The starting design was a 63-residue minibinder, modelled with two helices lying against a phosphopantetheine-binding protein from Actinomycetes.

Target sequence: MKNSSKIDMPPETKPDPIGSTVIQAWTEVLGSPPDGPETNFFDFGGHSTAAMRMITRLRARWDTEVPIRLIFEHPVLADFIAAARRLVAATSTEEPA

Starting binder sequence: SEAIRRSAELDIKAAYNNFMGLAARKARGKSEEEERRLRAKYYRQYLEAKRLLLEYVRRLLNQ

The binder's first helix ran from target R69, which was held by binder D11, across target F42 and F72, which met binder N18 and F19. Its second helix hydrogen-bonded to target S48 through Q45 and continued past target M52 and I68. All structures and binding changes described here came from computational prediction rather than measurement. Mutations always refer to the binder, and the baseline is the best design at that point.

## Candidate 1

A14->I greatly underperformed the starting design in silico. The first-helix alanine had rested against target R69 and E73, and the mutant could not be placed reliably. A branched side chain was probably too bulky there.

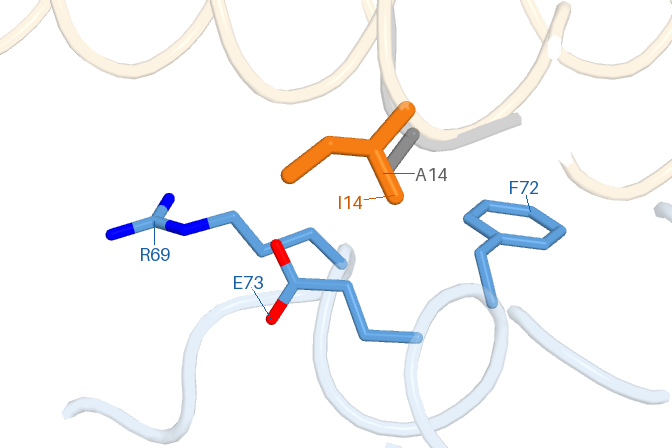
A14->I overlaid on the earlier pose near target R69, F72 and E73, with the old side chain gray, the new one orange and target residues blue. Throughout, dashed lines are the polar contacts of just the one model drawn; a bond that most other predictions lack is treated as absent in the text.

## Candidate 2

With L52->Y in the second helix, predicted affinity was lower. Leucine had touched target S48 and M52, whereas tyrosine kept only M52, and binder F19 now reached S48. The rigid ring may have fitted this surface less well.

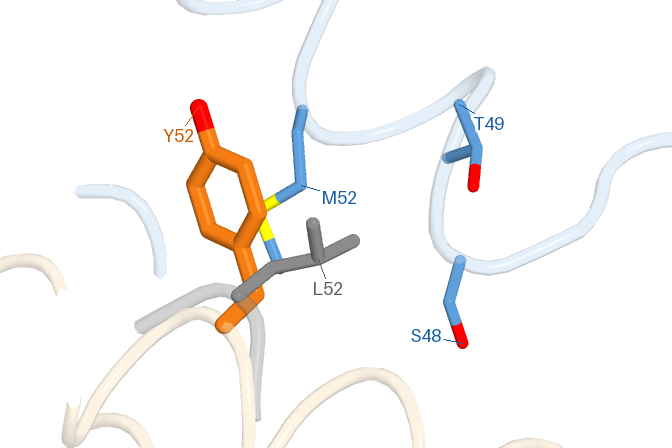
L52->Y beside target S48, T49 and M52.

## Candidate 3

F19->H together with L52->I ranked far lower and gave no dependable complex. Histidine put a polar ring where phenylalanine had met target F42 and F72, while isoleucine altered the shape facing target S48 and M52. Either could have been responsible.

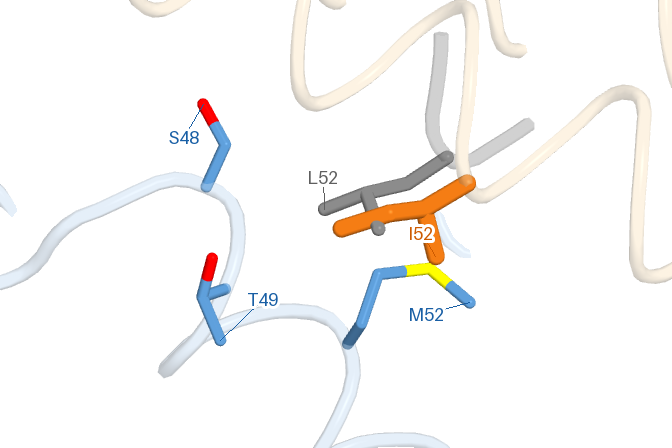
L52->I with target S48, T49 and M52.

## Candidate 4

The predicted effect of S7->N with Y56->R was positive, and this pair became the baseline. Binder N7 only grazed target R69, to which serine had hydrogen-bonded. At position 56, tyrosine's hydrogen bonds to target R59 and E65 gave way to a salt bridge with E65, while contact with target I68 persisted. The charge pair may have outweighed repulsion from nearby R59, although neither mutation was tested alone.

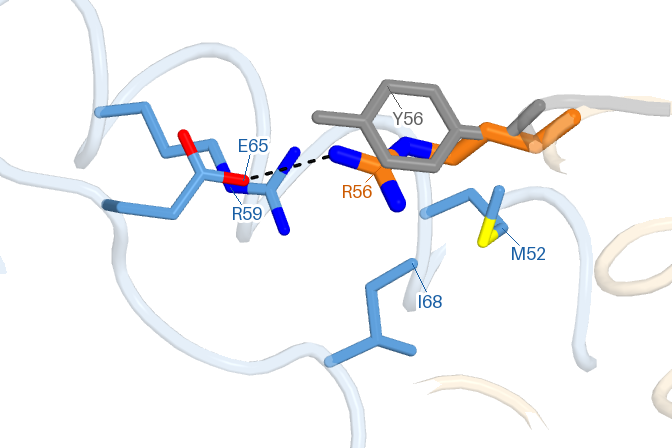
Y56->R among target M52, R59, E65 and I68.

## Candidate 5

N18->F was expected to give a weaker binder. The ring kept asparagine's contacts with target F42 and F72 and added P75. Elsewhere, binder L22 lost target F42, binder R56 shifted from target I68 to R59, and binder N7 hydrogen-bonded to target R69. The added bulk may have unsettled its neighbors.

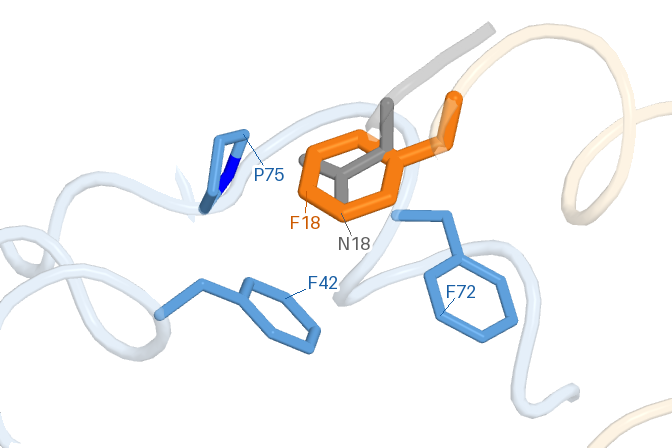
N18->F against target F42, F72 and P75.

## Candidate 6

A49->G ranked far below the baseline. Alanine had brushed target S48 and F72, and glycine brushed S48 and M52. Such faint contacts hardly explained the drop, but glycine's flexibility may have destabilized the second helix.

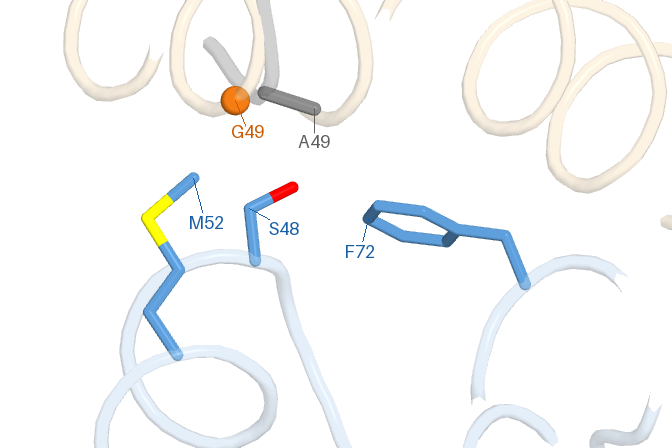
A49->G near target S48, M52 and F72.

## Candidate 7

L53->V outperformed the baseline in silico and was carried forward. Leucine had pressed against target M52 and I68, which valine scarcely reached, and binder R56 also lost I68. However, binder A49 now met target F72, and binder N7 and Q45 gained hydrogen bonds to target R69 and S48, respectively. The shorter side chain perhaps let the helices settle more favorably.

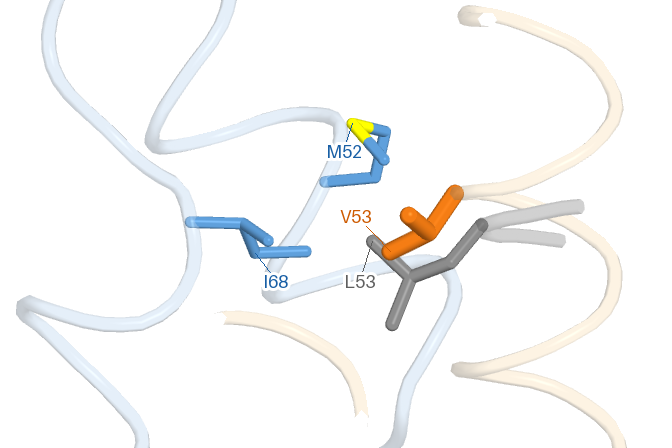
L53->V facing target M52 and I68.

## Candidate 8

Predicted affinity was much lower with A15->M. Methionine touched target F72, as alanine had, but binder A49, L52 and R56 lost their packing against target F72, S48 and R59, respectively. Extra volume on the first helix seemed to push the second away.

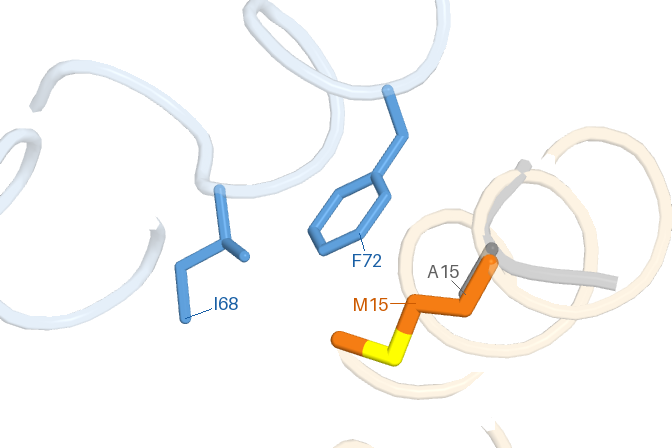
A15->M beside target I68 and F72.

## Candidate 9

N18->D had a strongly negative predicted effect, leaving the binder's placement uncertain. Aspartate is close to asparagine in size, so the likely problem was a charge against the nonpolar rings of target F42 and F72.

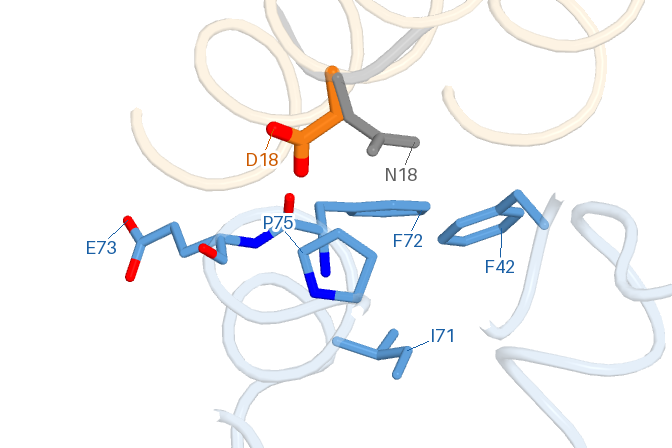
N18->D overlaid on the earlier pose near target F42, I71, F72, E73 and P75.

## Candidate 10

The Q45->R candidate ranked lower. Glutamine had lain against target H47 and hydrogen-bonded to both the side chain and backbone of target S48. Arginine only skimmed target F42, G46 and S48, and binder E48 lost its S48 contact too. Glutamine's amide appeared better matched to this polar site.

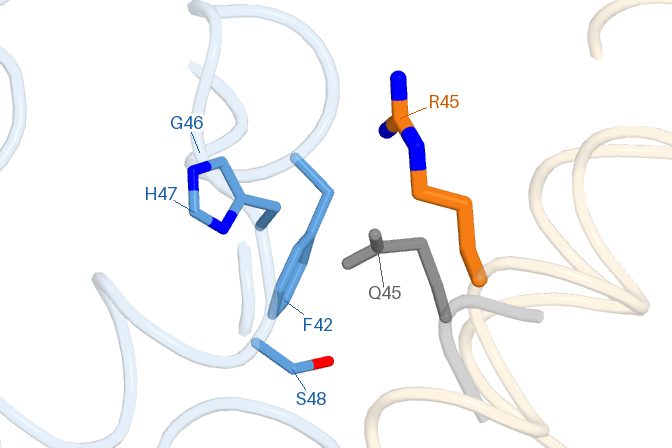
Q45->R near target F42, G46, H47 and S48.

## Candidate 11

A15->I underperformed in silico. Isoleucine retained alanine's contact with target F72, but binder A49 parted from that ring and binder L52 from target S48. The same losses had accompanied methionine, again suggesting little spare room.

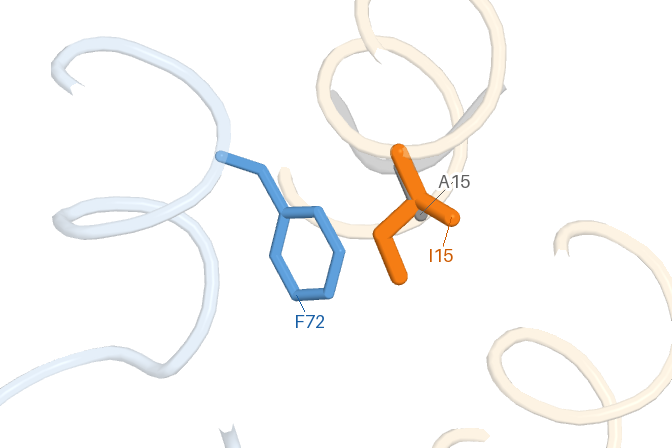
A15->I against target F72.

## Candidate 12

For R25->E, predicted affinity was lower. The first-helix arginine had formed a salt bridge with target D43, whereas glutamate found no lasting partner. A new hydrogen bond from binder E48 to target T49 apparently did not make up for the charge reversal.

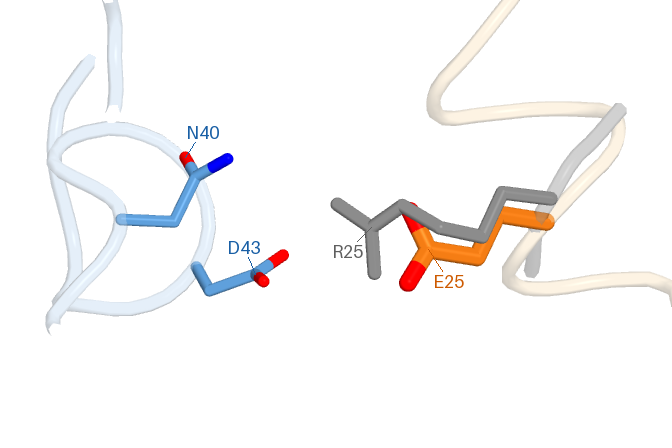
R25->E near target N40 and D43.

## Candidate 13

Combining D11->E with N18->E was expected to give a far weaker binder, and no reliable pose emerged. Binder D11 had touched target I68 and held target R69 by a salt bridge and a hydrogen bond to its backbone, a geometry that a longer side chain might spoil. Binder E18 also brought charge toward target F42 and F72. The two effects could not be separated.

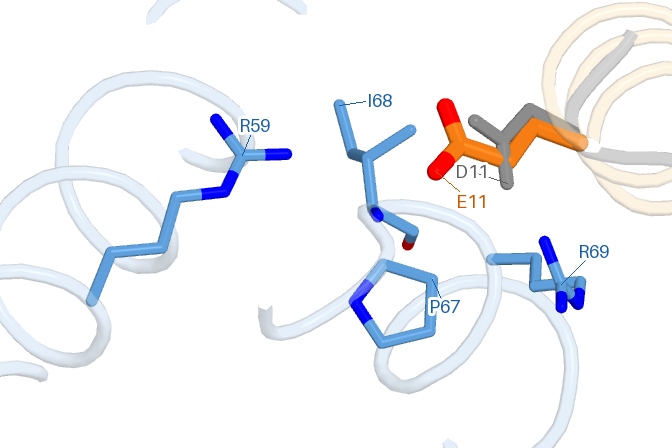
D11->E overlaid on the earlier pose near target R59, P67, I68 and R69.

## Candidate 14

F19->Y ranked much lower, without a trustworthy bound arrangement. Phenylalanine had nestled against target F42 and F72. Tyrosine adds only a hydroxyl, which suggested that this site had no room or partner for a polar group.

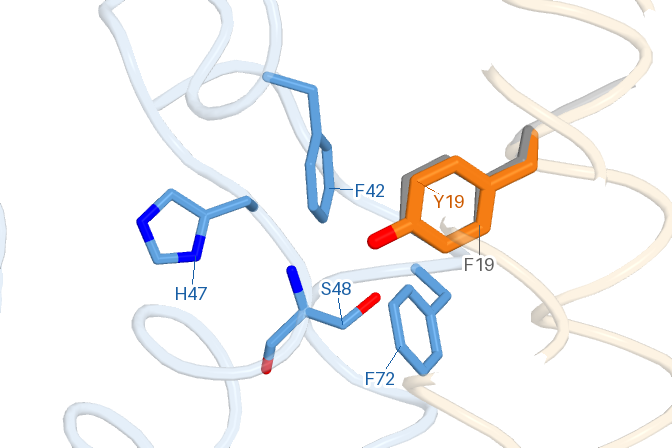
F19->Y overlaid on the earlier pose near target F42, H47, S48 and F72.

## Candidate 15

A14->I, now made on the updated baseline, had a large negative predicted effect. This time the complex could be modelled, and isoleucine touched target R69, F72 and E73, just as alanine did. The contacts offered no explanation, though crowding remained plausible.

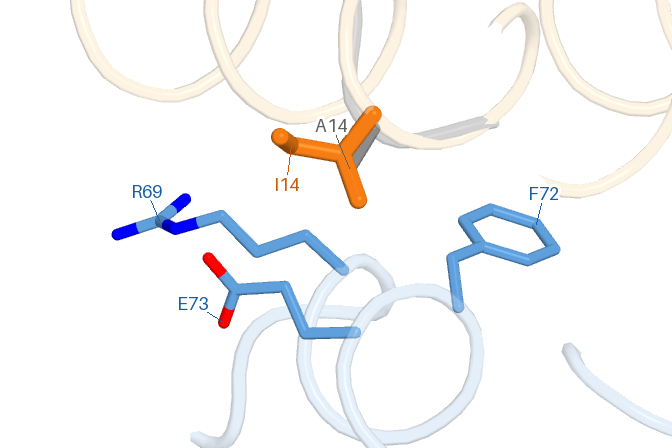
A14->I among target R69, F72 and E73.

## Candidate 16

L22->V with A49->K greatly underperformed in silico and yielded no credible pose. Valine shortened the side chain that had reached target F42, while lysine placed a long, charged group where alanine had met target F72. Either could have disrupted the aromatic patch.

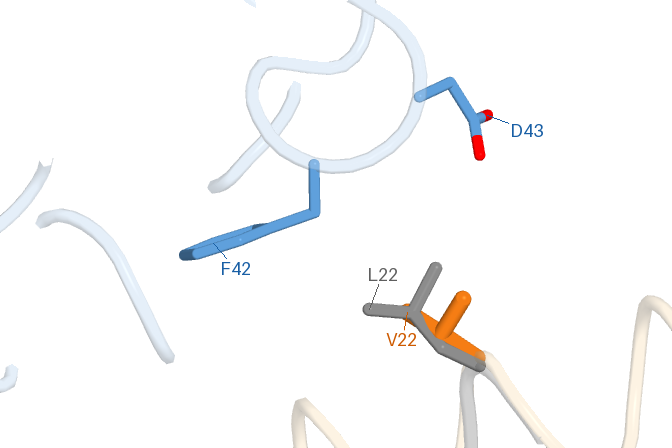
L22->V overlaid on the earlier pose near target F42 and D43.

## Candidate 17

Predicted affinity fell sharply when A14->L was paired with L52->I. Binder L14 kept target R69 and E73 but lost F72, binder I52 retained target S48 and M52, and binder R56 no longer packed against target R59. Crowding at position 14 would fit the earlier candidates, but a contribution from I52 could not be excluded.

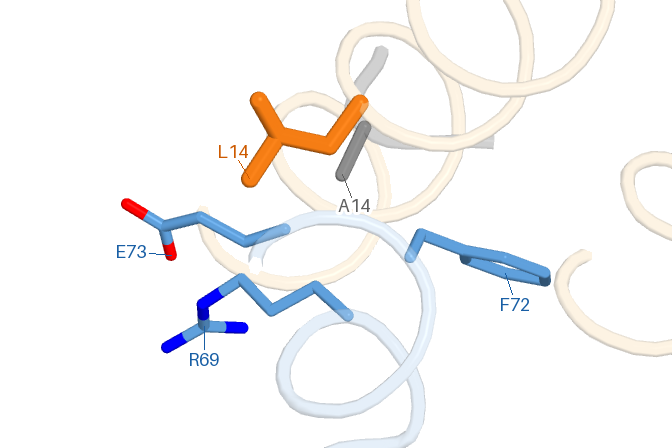
A14->L beside target R69, F72 and E73.

## Candidate 18

L10->W ranked about level with the baseline and was not adopted. Tryptophan lay against target R69 as leucine had, so this first-helix position seemed to accept extra bulk without benefiting from it.

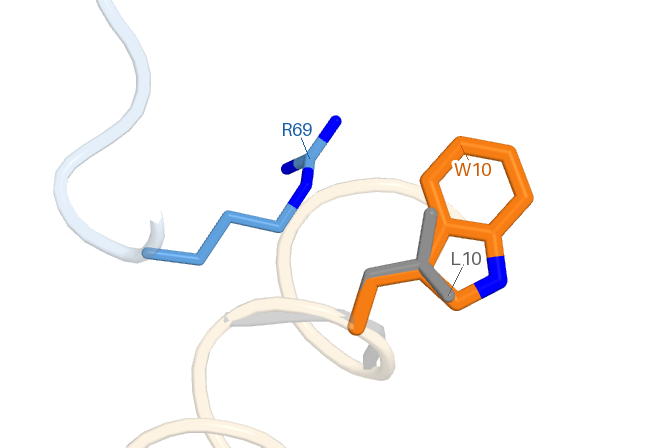
L10->W against target R69.

## Candidate 19

Q45->Y was expected to give a much weaker binder. Tyrosine kept the contact with target H47 and the hydrogen bond from its own backbone to target S48, but lost glutamine's other bonds to that serine. Binder E48 gained a hydrogen bond to target T49. As with arginine, the missing amide was the likely cost.

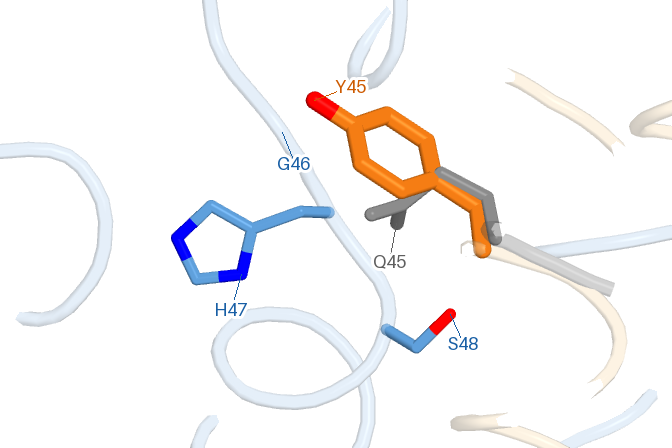
Q45->Y near target G46, H47 and S48.

## The resulting design

The best design was candidate 7, carrying S7->N, L53->V and Y56->R. It ranked far higher than the starting design, and its interface was predicted with confidence.

Final binder sequence: SEAIRRNAELDIKAAYNNFMGLAARKARGKSEEEERRLRAKYYRQYLEAKRLVLERVRRLLNQ

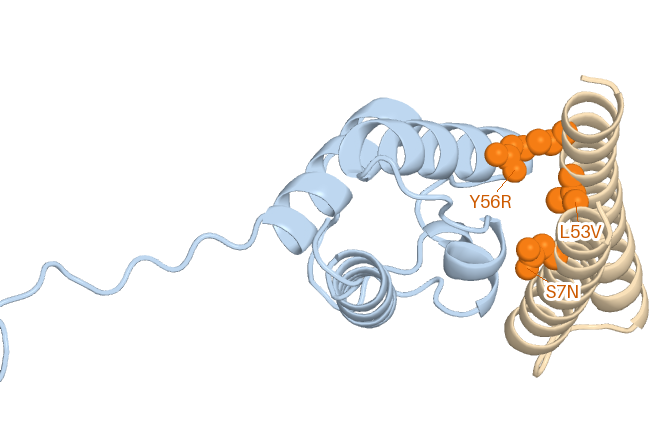
The final complex, with the target pale blue, the binder pale orange and the side chains changed from the start shown as orange spheres.

The predictions favored a close, uncharged fit around target F42 and F72, supplied by binder F19, N18 and L22 alongside small alanines at 14, 15 and 49. On the second helix, they favored leucine at 52 against target S48 and M52, and the shorter valine at 53. Polar contacts surrounded this core: binder D11 and N7 engaged target R69, the amide of binder Q45 bonded to target S48, and binder R25 and K26 paired with target D43. Binder R56 paired with target E65, though its benefit was seen only together with N7.

The predictions argued against larger side chains at binder positions 14 and 15, an acid or a bulky ring at 18, a more polar ring at 19, and an acid at 25. They also disfavored arginine or tyrosine at 45, glycine at 49 and tyrosine at 52. Overall, the models favored compact packing on the target's aromatic patch, with matched charges and hydrogen bonds around it.